Student: How does a nanobody grip a helical surface where aromatic rings lie among charged side chains? The target is the HTH araC/xylS-type domain of a putative AraC-like transcription regulator from Streptomyces antibioticus.

Target sequence: ASALTFLHRDPAHSWTVAELASAAAVSRSTLAARFKATVGQGPLEYLTRWRIELTARQLREGSAPLAAIAHSVGYGSESALSVAFKRVLGMNPGDYRKH

Starting nanobody: EVQLVESGGGLVQAGGSLRLFCAASGFTSDNNIMAWLRQAPGKRREWVADIFTSGATAYADSVKDRFTISRDNAKNTVSLQMNSLKPEDTAIYFCARIDLYYSGGGWFPSEELIYWGQGTQVTVSS

Predicted complex (target, then binder):
Amino acid sequence: ASALTFLHRDPAHSWTVAELASAAAVSRSTLAARFKATVGQGPLEYLTRWRIELTARQLREGSAPLAAIAHSVGYGSESALSVAFKRVLGMNPGDYRKH
Amino acid sequence: EVQLVESGGGLVQAGGSLRLFCAASGFTSDNNIMAWLRQAPGKRREWVADIFTSGATAYADSVKDRFTISRDNAKNTVSLQMNSLKPEDTAIYFCARIDLYYSGGGWFPSEELIYWGQGTQVTVSS
Repeated sequence: ASALTFLHRDPAHSWTVAELASAAAVSRSTLAARFKATVGQGPLEYLTRWRIELTARQLREGSAPLAAIAHSVGYGSESALSVAFKRVLGMNPGDYRKH
Repeated sequence: EVQLVESGGGLVQAGGSLRLFCAASGFTSDNNIMAWLRQAPGKRREWVADIFTSGATAYADSVKDRFTISRDNAKNTVSLQMNSLKPEDTAIYFCARIDLYYSGGGWFPSEELIYWGQGTQVTVSS
């Protein structure tokens, strides 16, 4: 299975570049090259965007509290998720839920 | 029938700006990645930028800080604002869409769900 598949299957796992390369049975340099060619960025940068995408969907479609969402997508706290969310989308999760 | 239609290409002087548009029609999925790619004469097609349904973006290093991708989910459009254009930005620009499918509790991209527009020419003169 591709490294992209691993990230999509288990976004909450604490992936490292080394672990992801091992799981995908490729070298670290091959992993980086393939991710750049496929999705334009490194695997951990992609994972961050994917976690925020999943968060945004949960905010639009449900009423789960932010702390529960953070845990489900791999953040250790609501605060950590909120910082990442604002960095990626330019607004706080609470404001996103209302818009 | 699904369709992606690009517009906004043209001839512009170096240092100038253009805004490309891509209109999507006929698609039923609300979870997708929209992208711009480009192909310069004699070169391979190159990824430029992409944007998730949430608005999360990524850019190629060569266009970072000069290009801005944005999308309007209600109108099913994506755009690429290109500022500070250089002759090396000359290319046919393609809109692409990757639909995500739900399986086993997760969302996954698939090469079978990748759609392309016909492209729009951007020419940057010195």

Tutor: It has to cover the rings while giving the charges partners. At the start, binder F52 in CDR2 lies against target Y46, R49, W50 and E53. Binder D50 forms a salt bridge with target R49, and binder S54 hydrogen-bonds to target E53. All structures and binding outcomes here come from computation, and none is measured. Numbering is sequential along each chain, with no antibody scheme.

Student: What does F52->N + S54->R + L100->P + P109->T do?

Tutor: This design is predicted to bind far worse, so the start remains the working design. No reliable bound arrangement emerges. The mutations remove the binder's F52 ring and S54 hydroxyl, and replace L100, against target W50, and P109, against target L4 and H8. No single one can be blamed.

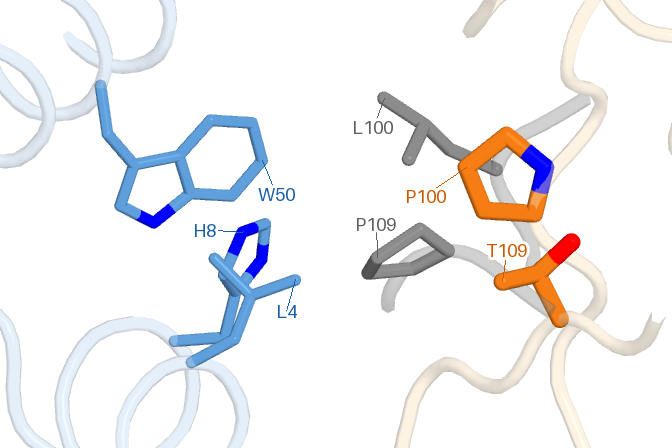
P109->T and L100->P are laid onto the earlier pose near target L4, H8 and W50, with old side chains gray, new ones orange and target residues blue. These views use one predicted model apiece and draw its polar contacts as dashes; the text counts only contacts that most of the models share.

Student: What about A58->G, in CDR2?

Tutor: It is predicted to bind worse and is dropped. Alanine rests on target R49, whereas glycine only grazes that arginine and target Q41. Binder A56 also loses its backbone hydrogen bond to the arginine, so the methyl group may help steady this stretch.

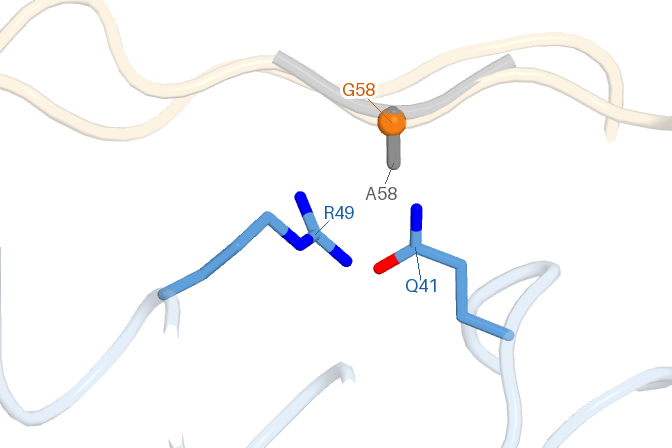
A58->G is shown with target Q41 and R49.

Student: And A56->Q, nearby?

Tutor: Predicted binding is worse, so alanine stays. Glutamine hydrogen-bonds to target R49 and E53 and reaches target V88 and L89. However, the bond from alanine's backbone to that arginine goes, and binder S54 stops packing against target E53. The new contacts may come at the cost of a better fit.

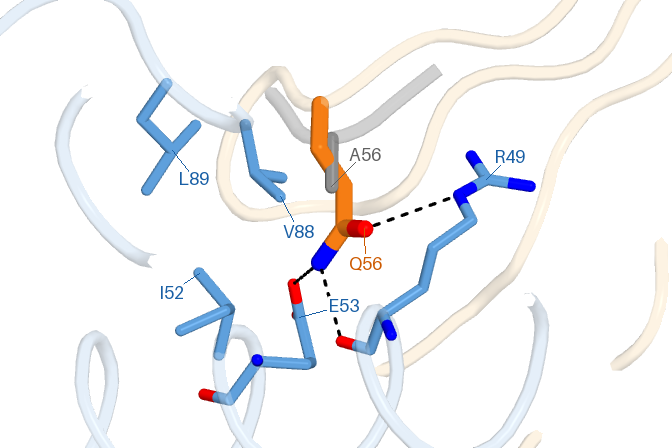
A56->Q appears among target R49, I52, E53, V88 and L89.

Student: What happens with N31->I, in CDR1?

Tutor: It is predicted to bind better and becomes the working design. Asparagine only brushes target E53 and R57, while isoleucine settles against both and against target W50. A nonpolar branch plausibly suits that ring and the carbon stems of the charged residues. Binder I33, L100 and W107 also gain packing with target Y46, H8 and L54, respectively, although that histidine loses a hydrogen bond with binder W107's backbone and contact with binder F108.

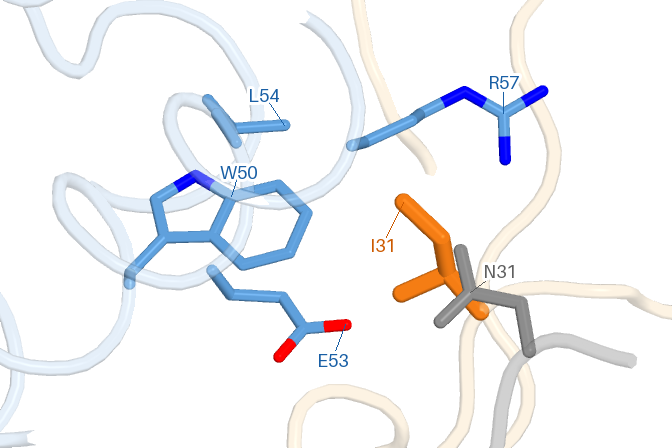
N31->I is drawn beside target W50, E53, L54 and R57.

Student: How does F108->W fare, in CDR3?

Tutor: Binding is predicted to stay about the same, and phenylalanine is kept. Either ring leans on target R9, and the larger one finds no new partner.

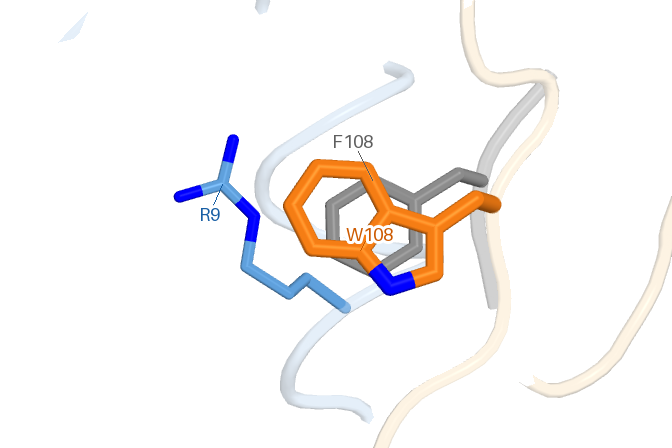
F108->W is shown beside target R9.

Student: And F108->Y?

Tutor: The prediction is again about level, leaving the working design as it is. Tyrosine keeps the contact with target R9. Binder D30 no longer sits near the like charge of target E61, but with no evident benefit.

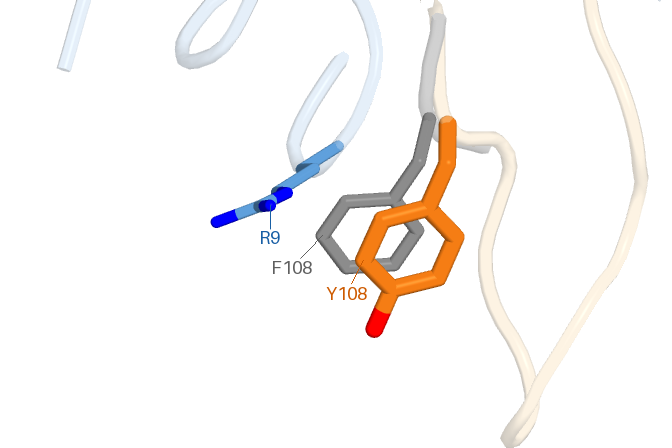
F108->Y is shown beside target R9.

Student: What does G105->E do in that loop?

Tutor: It is predicted to bind about as well and is not adopted. Glycine has no lasting target contact, and glutamate merely skims target R9 without forming a salt bridge. Binder D30 again parts from target E61.

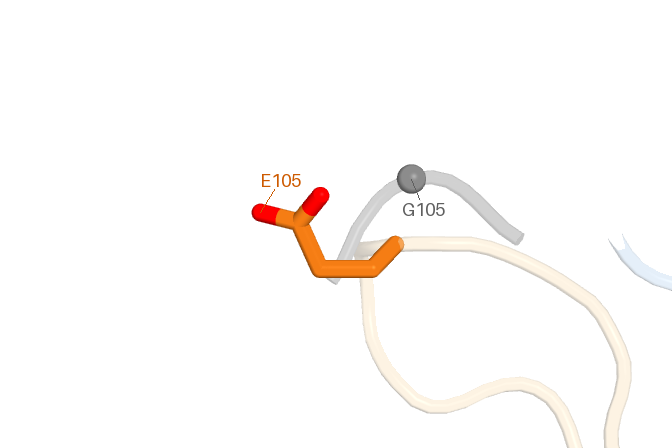
G105->E is shown with no target residue close enough to draw.

Student: What about F52->Y, back in CDR2?

Tutor: That design is predicted to bind worse, so phenylalanine remains. Tyrosine keeps target Y46, R49 and E53 but loses target W50, while binder I114 picks up target T38. The added hydroxyl may be hard to accommodate, shifting the ring off the tryptophan.

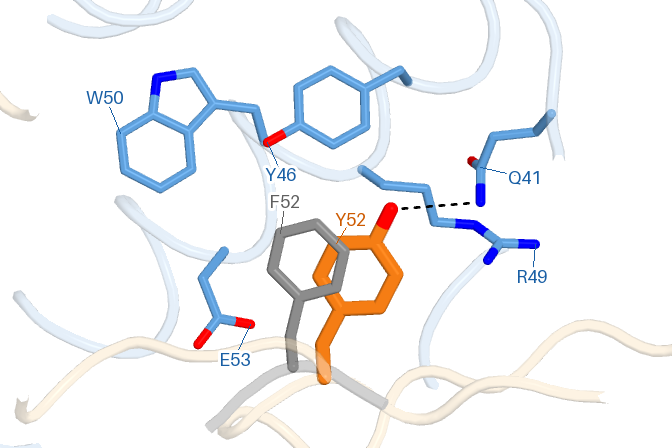
F52->Y appears among target Q41, Y46, R49, W50 and E53.

Student: How about T53->H + A58->D + L100->Y + W107->Y?

Tutor: Predicted binding is far worse, and all four are discarded. Beforehand, binder T53 lightly touches target E53 and R60, binder A58 meets target Q41 and R49, and binder L100 and W107 both cover target H8 and W50. Afterwards, the nanobody cannot be placed with confidence. Disturbed packing around the target's tryptophan is one possible cause, but the mutations' effects cannot be separated.

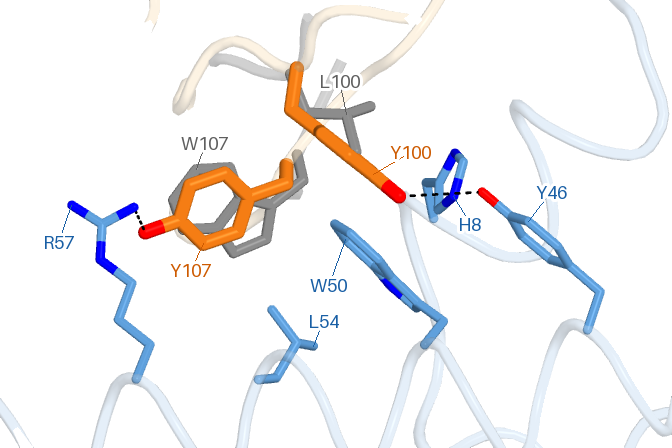
W107->Y and L100->Y are drawn with target H8, Y46, W50, L54 and R57.

Student: What does L100->F do?

Tutor: This one is predicted to bind better and joins I31 in the working design. Phenylalanine touches the same target H8 and W50 as leucine, so a flat ring may simply fit those rings more closely. Elsewhere, binder A56 gains packing against target R49, while binder I33 and A58 lose theirs against target Y46 and Q41, respectively.

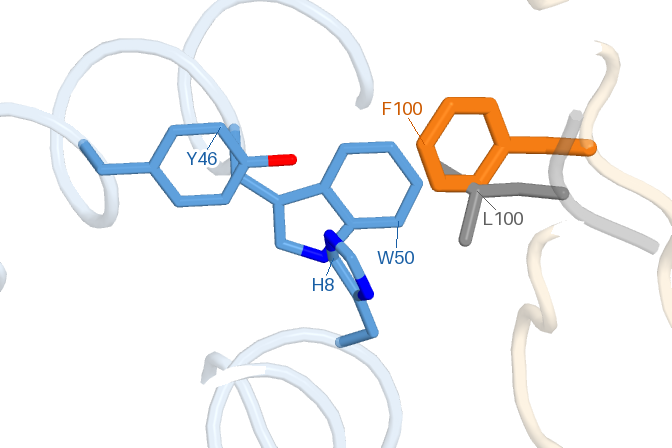
L100->F is shown with target H8, Y46 and W50.

Student: And S54->Y + A56->Y + A58->Q + F108->D?

Tutor: Together they are predicted to bind worse, and none is kept. Binder Y54 reaches target R57, R60, E61 and Y96, binder Y56 adds target I52 and V88, and binder Q58 lies against target Q41 and R49. Binder D108 forms a salt bridge with target R9. Against that, serine's side-chain hydrogen bond to target E53 disappears, as does the salt bridge from binder D61 to target K36. Those losses may outweigh the broader contact.

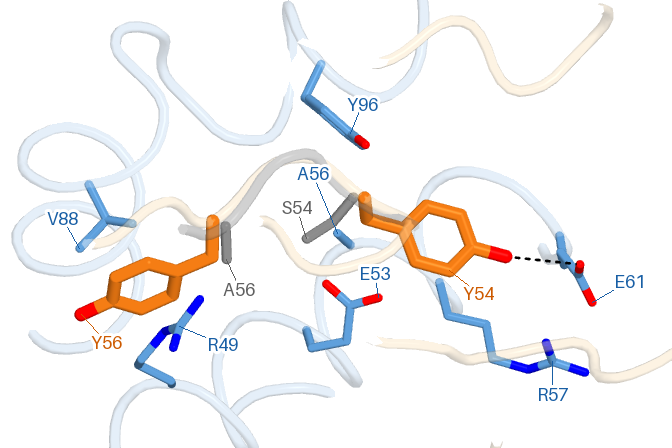
S54->Y and A56->Y appear with target residues including R49, E53, R57, E61, V88 and Y96.

Student: What about A56->F alone?

Tutor: It is predicted to bind far worse, so alanine stays. Phenylalanine retains the backbone hydrogen bond and packing with target R49 and adds target I52 and V88, so the contacts do not explain the drop. Since glutamine and tyrosine here also occur in poorer designs, limited room is a reasonable guess.

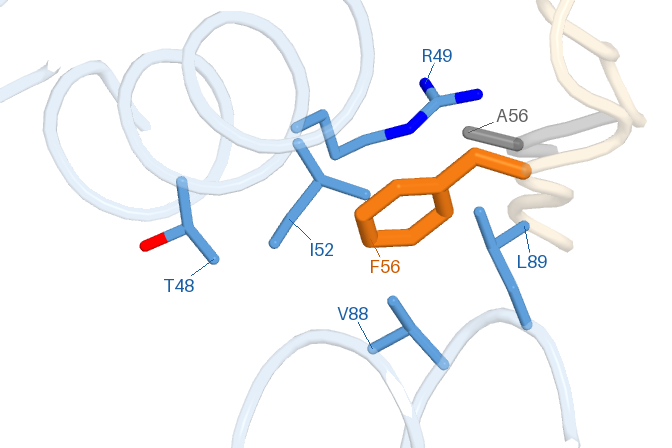
A56->F is drawn among target T48, R49, I52, V88 and L89.

Student: How does F108->Y fare with binder F100 in place?

Tutor: Predicted binding hardly moves, and the mutation is left out. Both rings rest against target R9, and the hydroxyl adds no bond.

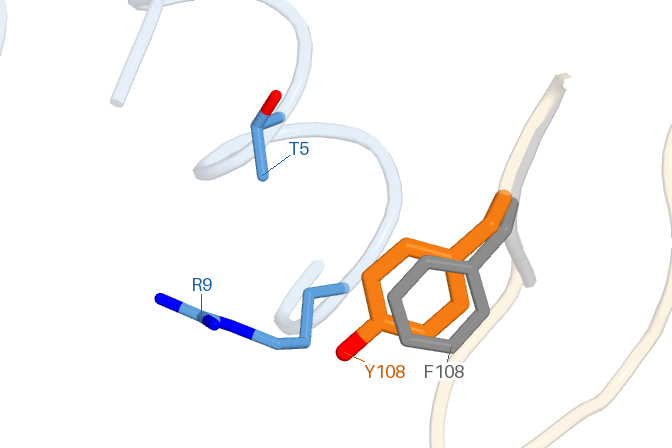
F108->Y is shown with target T5 and R9.

Student: What about T57->M, in CDR2?

Tutor: It is predicted to bind much the same, so threonine is retained. Both side chains make only glancing contact with target R49.

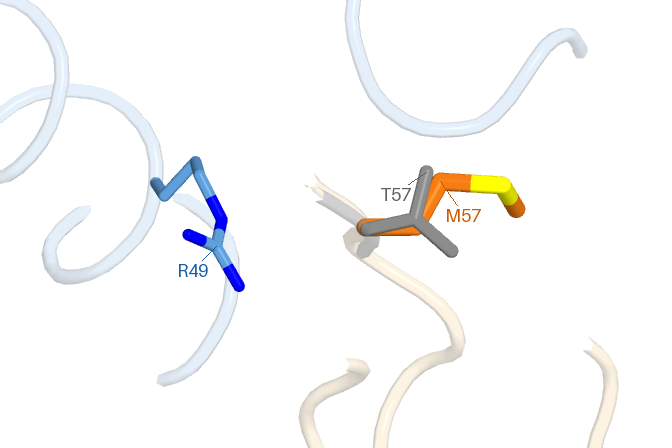
T57->M is drawn near target R49.

Student: And T57->Q?

Tutor: No real change in binding is predicted, and the working design stands. Glutamine also just grazes target R49. Elsewhere, binder A58 gains contact with that arginine, and binder W107 and F108 regain their original interactions with target H8, while the tryptophan loses target L54. These shifts may offset each other.

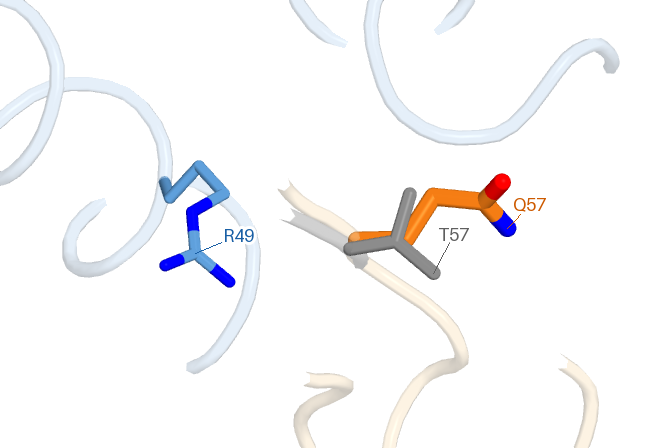
T57->Q is drawn near target R49.

Student: What does Y101->T + F108->Y + P109->S + L113->F do?

Tutor: The combination is predicted to bind better and becomes the working design. These CDR3 residues themselves touch little. Binder position 101 has no steady partner before or after, and binder F113 only brushes target T38. Binder Y108 leaves target R9, and binder S109 meets target H8 more lightly than proline does. Meanwhile, binder E111 gains a hydrogen bond and packing with target S2, suggesting that the loop settles differently. F108->Y alone is neutral, so at least one other mutation seems necessary, but none can be singled out.

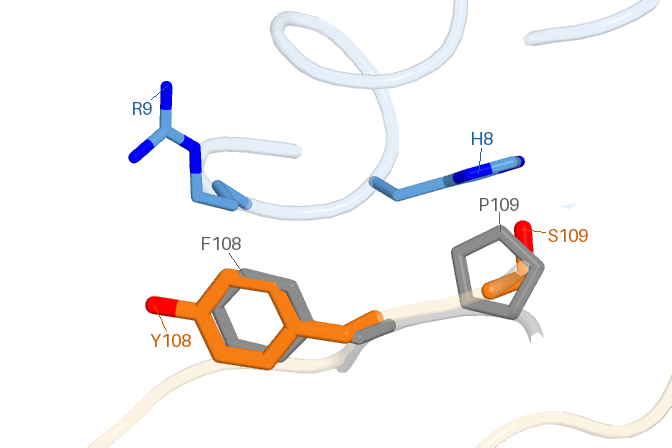
P109->S and F108->Y are shown with target H8 and R9.

Student: Which design is best overall?

Tutor: That one, which is predicted to bind far better than the start, with a confidently modelled interface. It carries N31->I + L100->F + Y101->T + F108->Y + P109->S + L113->F.

Final sequence: EVQLVESGGGLVQAGGSLRLFCAASGFTSDINIMAWLRQAPGKRREWVADIFTSGATAYADSVKDRFTISRDNAKNTVSLQMNSLKPEDTAIYFCARIDFTYSGGGWYSSEEFIYWGQGTQVTVSS

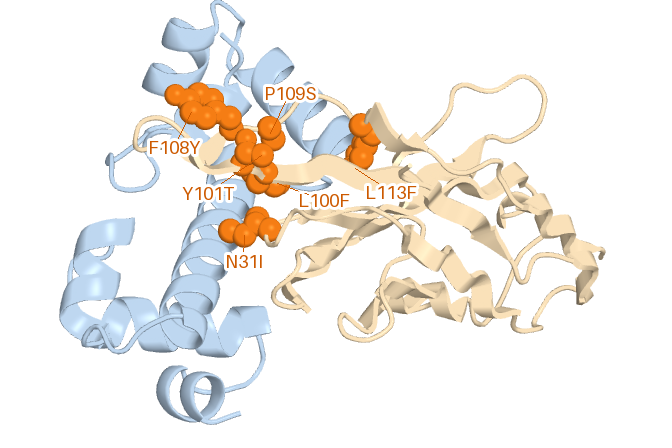
The whole final complex shows the target in pale blue and the binder in pale orange, with side chains that differ from the start as orange spheres.

Student: So what does this target want from a binder?

Tutor: The predictions favor nonpolar cover around target W50, supplied by binder I31, F52, F100 and W107. Around that core they keep polar partners: binder D50 with target R49, binder S54 with target E53, binder D61 with target K36, binder D30 with target R57 and R60, and binder E111 with target S2 and T5. These pairs are not tested individually.

On the binder, the predictions favor alanine at 56 and 58, and are largely indifferent to the single mutations tried at 57, 105 and 108. They argue against a hydroxyl on the ring at 52, glycine at 58 and larger side chains at 56, even when those reach more of the target.